# Design review of an antibody Fv against a putative Streptomyces quinol monooxygenase

The starting design was an antibody Fv that lay across an exposed strand and the adjoining helices of a putative quinol monooxygenase from Streptomyces.

Target: MTGGFALIARFELRDEAAADAFDALVDQMLADIKIHEPAALAYIVHTIPDEPMSRVFYELYEDQAAFDRHQEQRHAQCFLTEAEQHISALRVTFLHPDAGKCPTGI

Starting design: VH: QVQLVESGPEMRKPGESLKISCKTSGYSDTIPDLAWVRQLPGKGLQWMGIIYPDDSDIRYHPSVQGHVTMSTDSSLTTAYLQWSSLKASDTGIYYCARVWIFDDPAFIFASWGQGTLVTVSS VL: DIQLTQSPDSLAVSLGERATINCKSSQSFSPSDYAKNISAWYQHKSGQPPKLLFFWTSIYASGVSDRFSGSGSGTDFTLTIDNLQAEDVALYYCQHSYEGIANFGQGTKLEIK

This is the structural model for those sequences.
Amino acid sequence: MTGGFALIARFELRDEAAADAFDALVDQMLADIKIHEPAALAYIVHTIPDEPMSRVFYELYEDQAAFDRHQEQRHAQCFLTEAEQHISALRVTFLHPDAGKCPTGI
Amino acid sequence: QVQLVESGPEMRKPGESLKISCKTSGYSDTIPDLAWVRQLPGKGLQWMGIIYPDDSDIRYHPSVQGHVTMSTDSSLTTAYLQWSSLKASDTGIYYCARVWIFDDPAFIFASWGQGTLVTVSS
Amino acid sequence: DIQLTQSPDSLAVSLGERATINCKSSQSFSPSDYAKNISAWYQHKSGQPPKLLFFWTSIYASGVSDRFSGSGSGTDFTLTIDNLQAEDVALYYCQHSYEGIANFGQGTKLEIK
């Protein structure tokens, strides 16, 4: 796969209550992404075995313009603004897709 | 609720040593990525450096390289900024700040300690 | 080194009006270098630590009034404060980080006219 725009975001959550609140915010944002953002080809939230306070987001967009539009959406902005109080750390790595296999129907 | 609590104000004379601290709380049992930022009299904010505790890596702004030492104590969840020999020009307010990292050279200062006033005068 | 120049250096605005502060980088970056276009704005009130207003250019930090807005890309970033309140009196700093060096603008002093 070439020409896409991708990133990994790793969140560390303050405690179990913060993790629960964060996950509820994610559910709301994902619902809006599924309805409004067909150019978001993958938006996958992962837990890490044995790290209950960690979440890893893998995001894949058709191109950088699609990511820019995502960042401007109210659901994306509300998520990040409201999530800030629940996270203790954030690291984002931007990716250039090079090669791979994607599920059909992205 | 991640909190950064800095040590209290300090008065020193030129040539004296000083170590100030930034205790972190509300972040798991580890020290987060932290930066030191200062404001000298009549000046704006100046980044001094960043500590990456997980990697034991420390990067200094060139203007303070060799003049200050940054360190951490993971058992106390505390970061430190230290001078072996203070100058009068070190007078200012020193903030620690929690850092969010993008592509591992770009950072955002997410939250800040209350600041430590350091006064260096004869 | 990248230099950030804010304009104006000081600004007096009447209560209830709009304040606009601009920040300009000495160097532009390709839009494809997304991380190099990440910026932030900070409010620094006397006797308090700086407070993050926006990150990722325009995403609000927790607890920031919706009267504040951030915008811009490339070399130009703007902070706008609508319906100015007395509590908004502060120094405002833009910030950009590149290749492990954080740079702040010189600051803009906002006062009530």

All complexes were modeled, so both structures and binding outcomes are predictions rather than measurements. Numbering is sequential along each chain. Binder residues are marked VH or VL, and unmarked residues belong to the target.

CDR-H3 ran alongside the target strand, forming backbone hydrogen bonds with Leu90 and Val92, while VH Asp33 made a salt bridge with Arg91. CDR-L1 gathered around Phe94, and CDR-L2 covered the helix bearing Leu80 and Thr81. Each variant was built on and compared with the best design so far, called the template.

## 1. VH I101F

VH Ile101 in CDR-H3 lay against Arg91 and paired its backbone with Leu90 and Val92. Phenylalanine was predicted to impair binding. It kept those contacts, but others disappeared, including VH Phe102 with Phe94 and VL Trp56 with Leu80. The larger ring may have disturbed the surrounding fit.

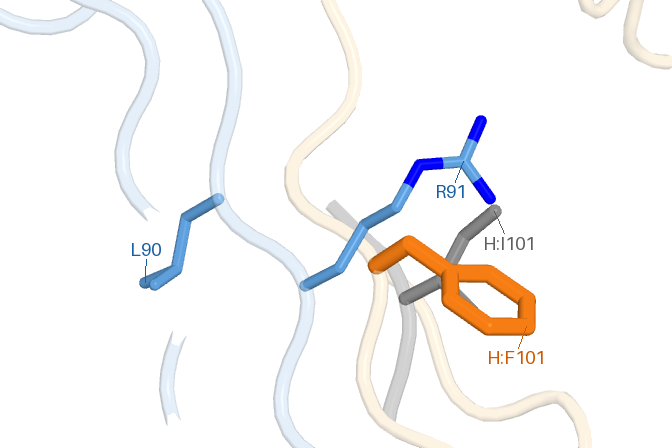
VH I101F is shown with the old side chain in gray, the new one in orange, and target Leu90 and Arg91 in blue. Throughout, dashed lines are the polar contacts of just the one model drawn; the text goes by what most predictions agree on, which may be fewer bonds.

## 2. VL Y34W

VL Tyr34 in CDR-L1 touched an aromatic patch of Phe5, Phe67 and Phe94. With tryptophan, predicted binding was essentially unchanged, and the template stayed. The new ring found no stable contact, and neighboring loop residues let go of Gln64 and Phe94, suggesting that the original arrangement brought little net benefit.

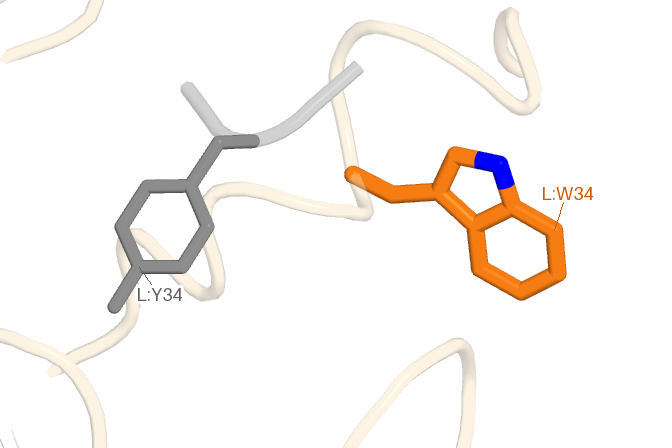
VL Y34W is shown with the old binder laid onto the new pose and no target residue near enough to draw.

## 3. VH Y27L/VL F55L

VH Tyr27 in CDR-H1 rested on Ser88, and framework residue VL Phe55 on Leu80. The double leucine variant was expected to bind about as well as the template and was not kept. VH Leu27 still reached Ser88, whereas VL Leu55 lost its contact and VL Ile59 gained one with Gln71. Neither ring appeared essential.

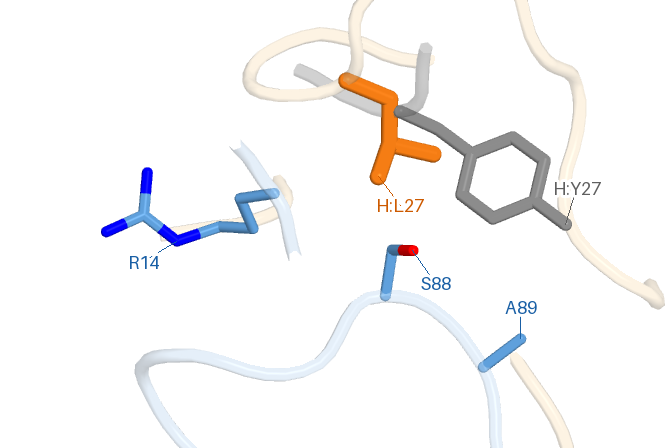
VH Y27L is shown beside target Arg14, Ser88 and Ala89.

## 4. VH D103Y/VL I38K

VH Asp103 in CDR-H3 shared a backbone hydrogen bond with Val92 and touched Thr93, while VL Ile38 in CDR-L1 leaned on Phe94. Replacing them together gave a predicted loss. The complex could not be modeled reliably. A charge beside the nonpolar Phe94 may have been costly, but this variant did not separate the replacements.

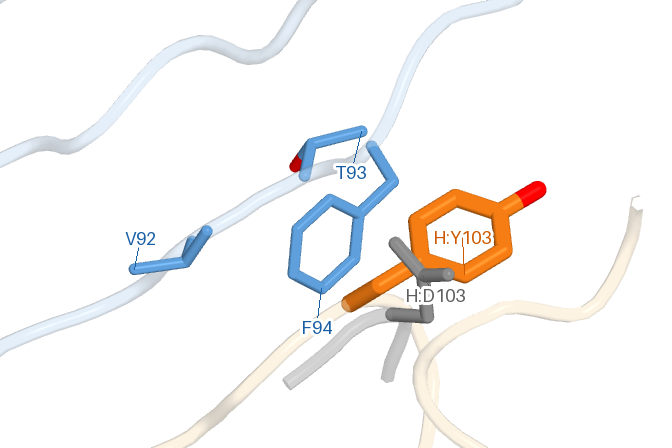
VH D103Y is shown with target Val92, Thr93 and Phe94.

## 5. VL Y60F

VL Tyr60 in CDR-L2 hydrogen-bonded to Thr81 through its backbone. Removing the hydroxyl left predicted binding about the same, so tyrosine remained. Phenylalanine preserved the bond, as would be expected for a main-chain interaction.

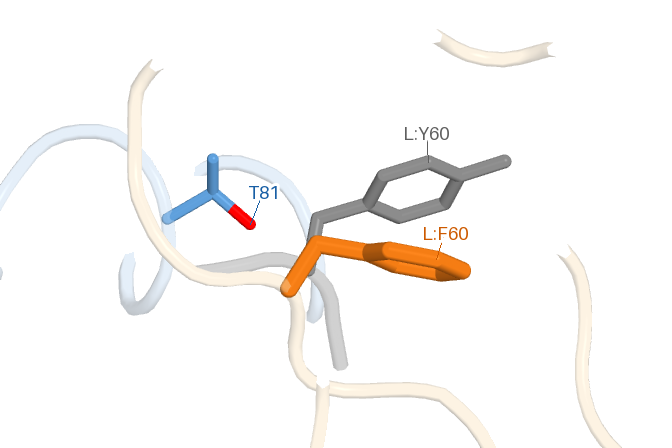
VL Y60F is shown next to target Thr81.

## 6. VL A35L

VL Ala35 in CDR-L1 offered a small nonpolar surface to Phe94. Leucine was predicted to improve binding, and this variant became the template. VL Leu35 still met Phe94, and its longer side chain probably covered the ring better. Elsewhere, VL Ile59 reached Gln77, while some contacts lapsed, including VL Tyr34 with Phe67.

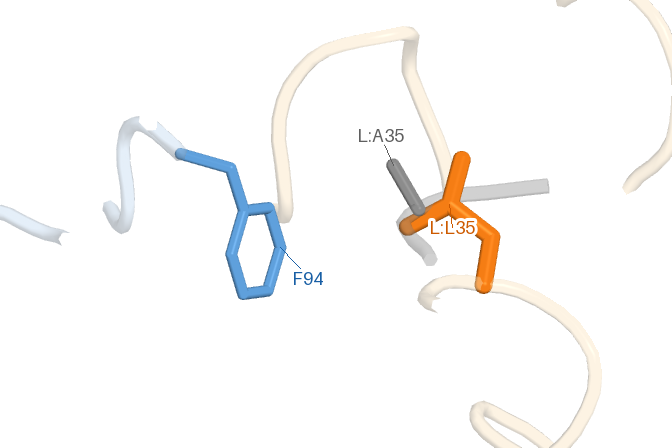
VL A35L is shown with target Phe94.

## 7. VH F102N

VH Phe102 in CDR-H3 sat against Val92 and Phe94. The asparagine variant was expected to be a much weaker binder. No dependable binding pose emerged. A small polar amide was probably a poor partner for this hydrophobic face of the strand.

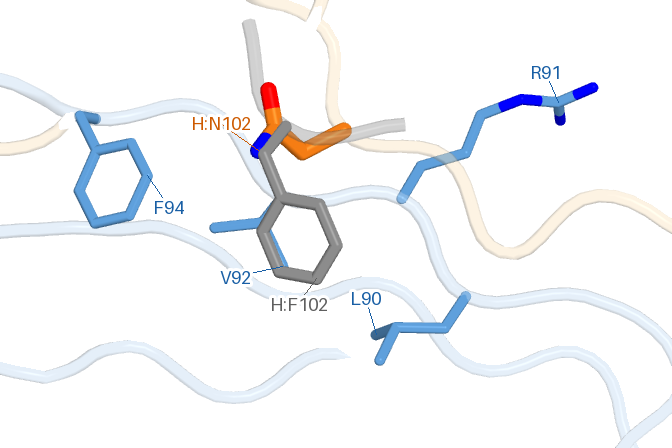
VH F102N is shown among target Leu90, Arg91, Val92 and Phe94.

## 8. VH D33W/VL L35P

VH Asp33 in CDR-H1 paired with the charge of Arg91, and VL Leu35 contacted Phe94. The replacements brought a large predicted loss. VH Trp33 lay against Ala89 instead, and a salt bridge from VH Asp55 to Arg91 also vanished. VL Pro35 still touched Phe94. Leaving Arg91 without acidic partners was a plausible cause, although the proline may have contributed.

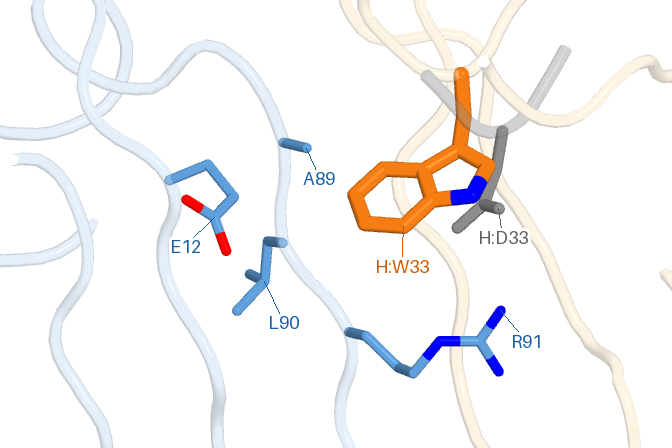
VH D33W is shown with target Glu12, Ala89, Leu90 and Arg91.

## 9. VH R98T/F102I

In CDR-H3, VH Arg98 hydrogen-bonded to the backbone of Ser88, and VH Phe102 covered Val92 and Phe94. Predicted binding was roughly unchanged, and the template was retained. VH Thr98 made no lasting contact, and VH Ile102 only grazed its partners. However, VH Asp104 took over the backbone bond to Val92 and formed a salt bridge with Arg91, while VH Ser28 engaged Arg14. These gains may have offset the losses, and isoleucine, unlike asparagine, kept the position hydrophobic.

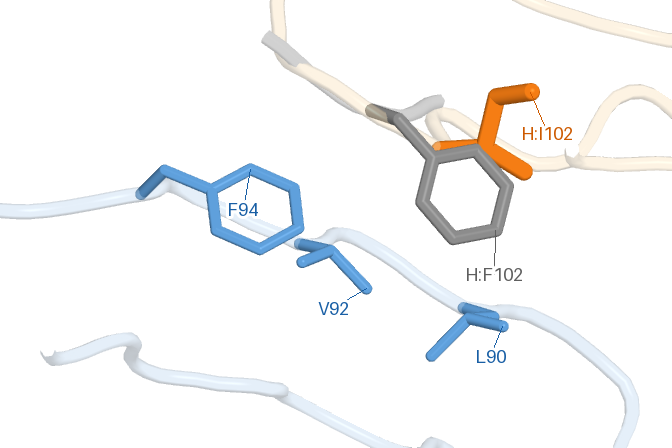
VH F102I is shown beside target Leu90, Val92 and Phe94.

## 10. VL Y34P

In the template, VL Tyr34 touched Phe5 and Phe94. The proline variant was predicted to bind more tightly and was carried forward. VL Pro34 kept the same partners, although VL Ile38 slipped off Phe94. Since the bulkier tryptophan had offered no advantage, proline may have helped by restraining the loop while presenting a compact nonpolar ring.

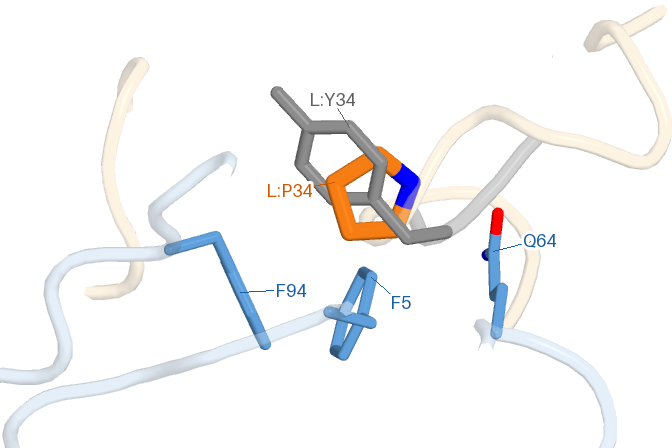
VL Y34P is shown with target Phe5, Gln64 and Phe94.

## 11. VH I31K/VL Y60R

VH Ile31 in CDR-H1 had no consistent target contact, and VL Tyr60 held Thr81 through its backbone. The pair gave a predicted gain and entered the template. VH Lys31 merely brushed Ala89, and VL Arg60 kept the backbone bond. New hydrogen bonds joined VH Ser28 to the backbone of Arg14 and VH Thr30 to Glu12, while VH Tyr27 and VH Arg98 left Ser88. A repositioned CDR-H1 could explain the gain, but neither replacement was tested alone.

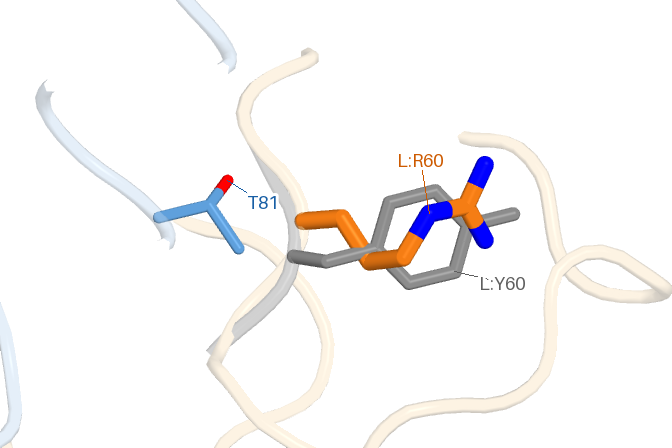
VL Y60R is shown beside target Thr81.

## 12. VL S32N

VL Ser32 in CDR-L1 made only glancing contact with Gln64. Asparagine was predicted to make little difference to binding and was not adopted. It remained just as peripheral, and a new backbone hydrogen bond from VL Asp33 to Gln64 apparently added little.

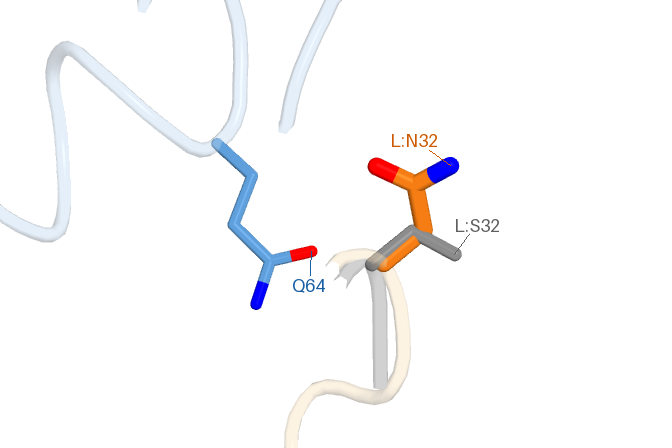
VL S32N is shown near target Gln64.

## 13. VH W100E/VL F55K

VH Trp100 in CDR-H3 lay against Glu84 and Leu90, and VL Phe55 against Leu80. With charged residues in their place, predicted binding was sharply reduced. The pose was too uncertain to assign contacts. Charges beside the leucines, and possibly repulsion from Glu84, could account for the loss, though each replacement's share was unknown.

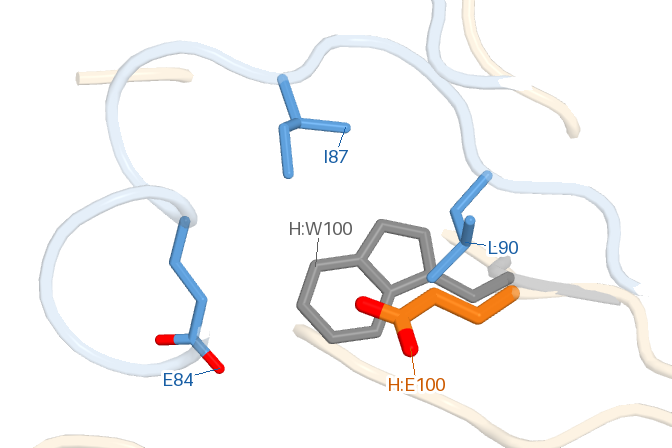
VH W100E is shown with target Glu84, Ile87 and Leu90.

## 14. VL I59V

VL Ile59 in CDR-L2 rested on Leu80. The valine variant was expected to be a comparable binder, so the template stood. Valine still reached Leu80, suggesting that a shorter branched side chain sufficed, even though VL Trp56 lost contact with Phe94.

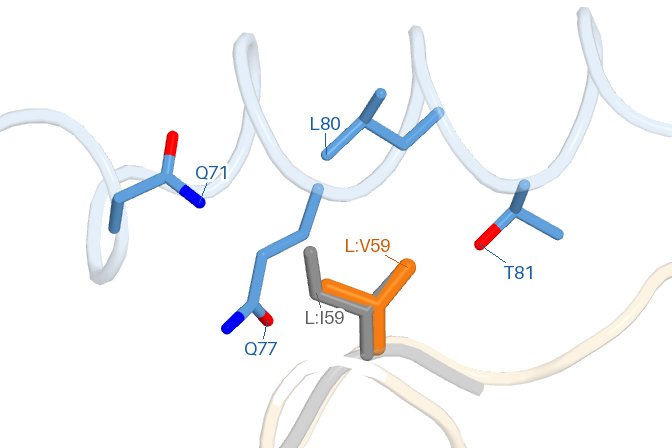
VL I59V is shown among target Gln71, Gln77, Leu80 and Thr81.

## 15. VH D103Y

VH Asp103 now hydrogen-bonded to Thr93 as well as pairing with the backbone of Val92. Tyrosine left predicted binding essentially unchanged and was not kept. The backbone bond survived, the Thr93 contacts disappeared, and CDR-H1 gained contacts with Arg14 and Asp15. This tolerance pointed to VL I38K as the likelier problem in variant 4, although the template had changed since then.

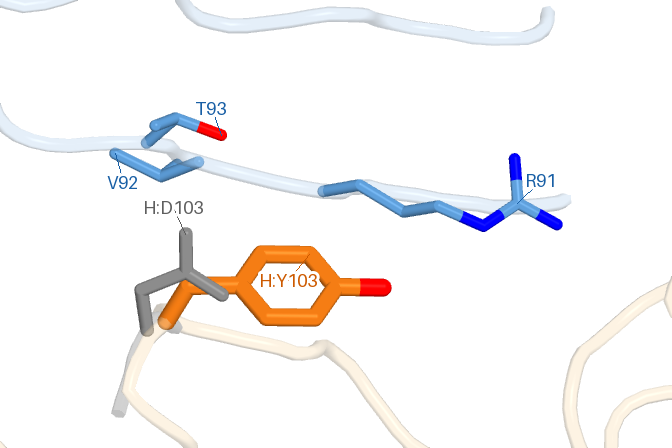
VH D103Y is shown beside target Arg91, Val92 and Thr93.

## 16. VH D55L

VH Asp55 in CDR-H2 formed a salt bridge with Arg91. Leucine produced no clear predicted gain or loss, and aspartate stayed. VH Leu55 had no persistent target contact. The bridge was probably dispensable because VH Asp33 still paired with Arg91.

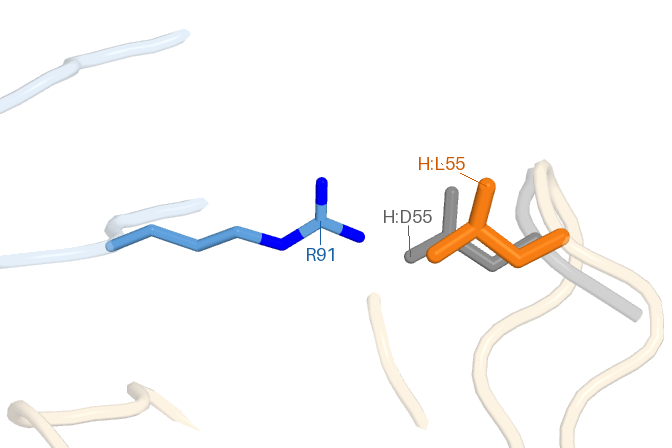
VH D55L is shown with target Arg91.

## The final design and what the target wants

The best design was variant 11, which combined VH I31K with VL Y34P/A35L/Y60R. It was predicted to bind far more tightly than the starting Fv, and its interface was modeled with confidence.

Final design: VH: QVQLVESGPEMRKPGESLKISCKTSGYSDTKPDLAWVRQLPGKGLQWMGIIYPDDSDIRYHPSVQGHVTMSTDSSLTTAYLQWSSLKASDTGIYYCARVWIFDDPAFIFASWGQGTLVTVSS VL: DIQLTQSPDSLAVSLGERATINCKSSQSFSPSDPLKNISAWYQHKSGQPPKLLFFWTSIRASGVSDRFSGSGSGTDFTLTIDNLQAEDVALYYCQHSYEGIANFGQGTKLEIK

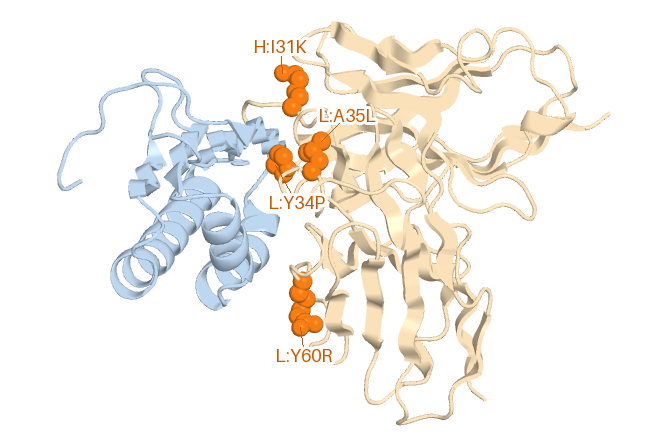
The whole final complex is shown with the target in pale blue, the binder in pale orange, and the side chains that differ from the start as orange spheres.

The predictions favored a CDR-H3 whose backbone paired with Leu90 and Val92, supported by VH Trp100 against Glu84 and Leu90 and a hydrophobic VH residue 102 over Val92 and Phe94. They preferred isoleucine to phenylalanine at VH 101. They also appeared to favor an acidic partner for Arg91 at VH 33, with VH Asp55 optional.

The clearest predicted gains came from proline at VL 34 and leucine at VL 35, facing the aromatic patch around Phe94. VH Lys31 and VL Arg60 were favored as a pair, accompanied by CDR-H1 hydrogen bonds to Glu12 and Arg14. Around Leu80, smaller nonpolar residues at VL 55 and VL 59 were tolerated.

The predictions argued against a polar residue at VH 102. On the less direct evidence of paired replacements, they also discouraged a bulky aromatic at VH 33 and charges at VH 100, VL 38 or VL 55, where the binder met the target's hydrophobic surface.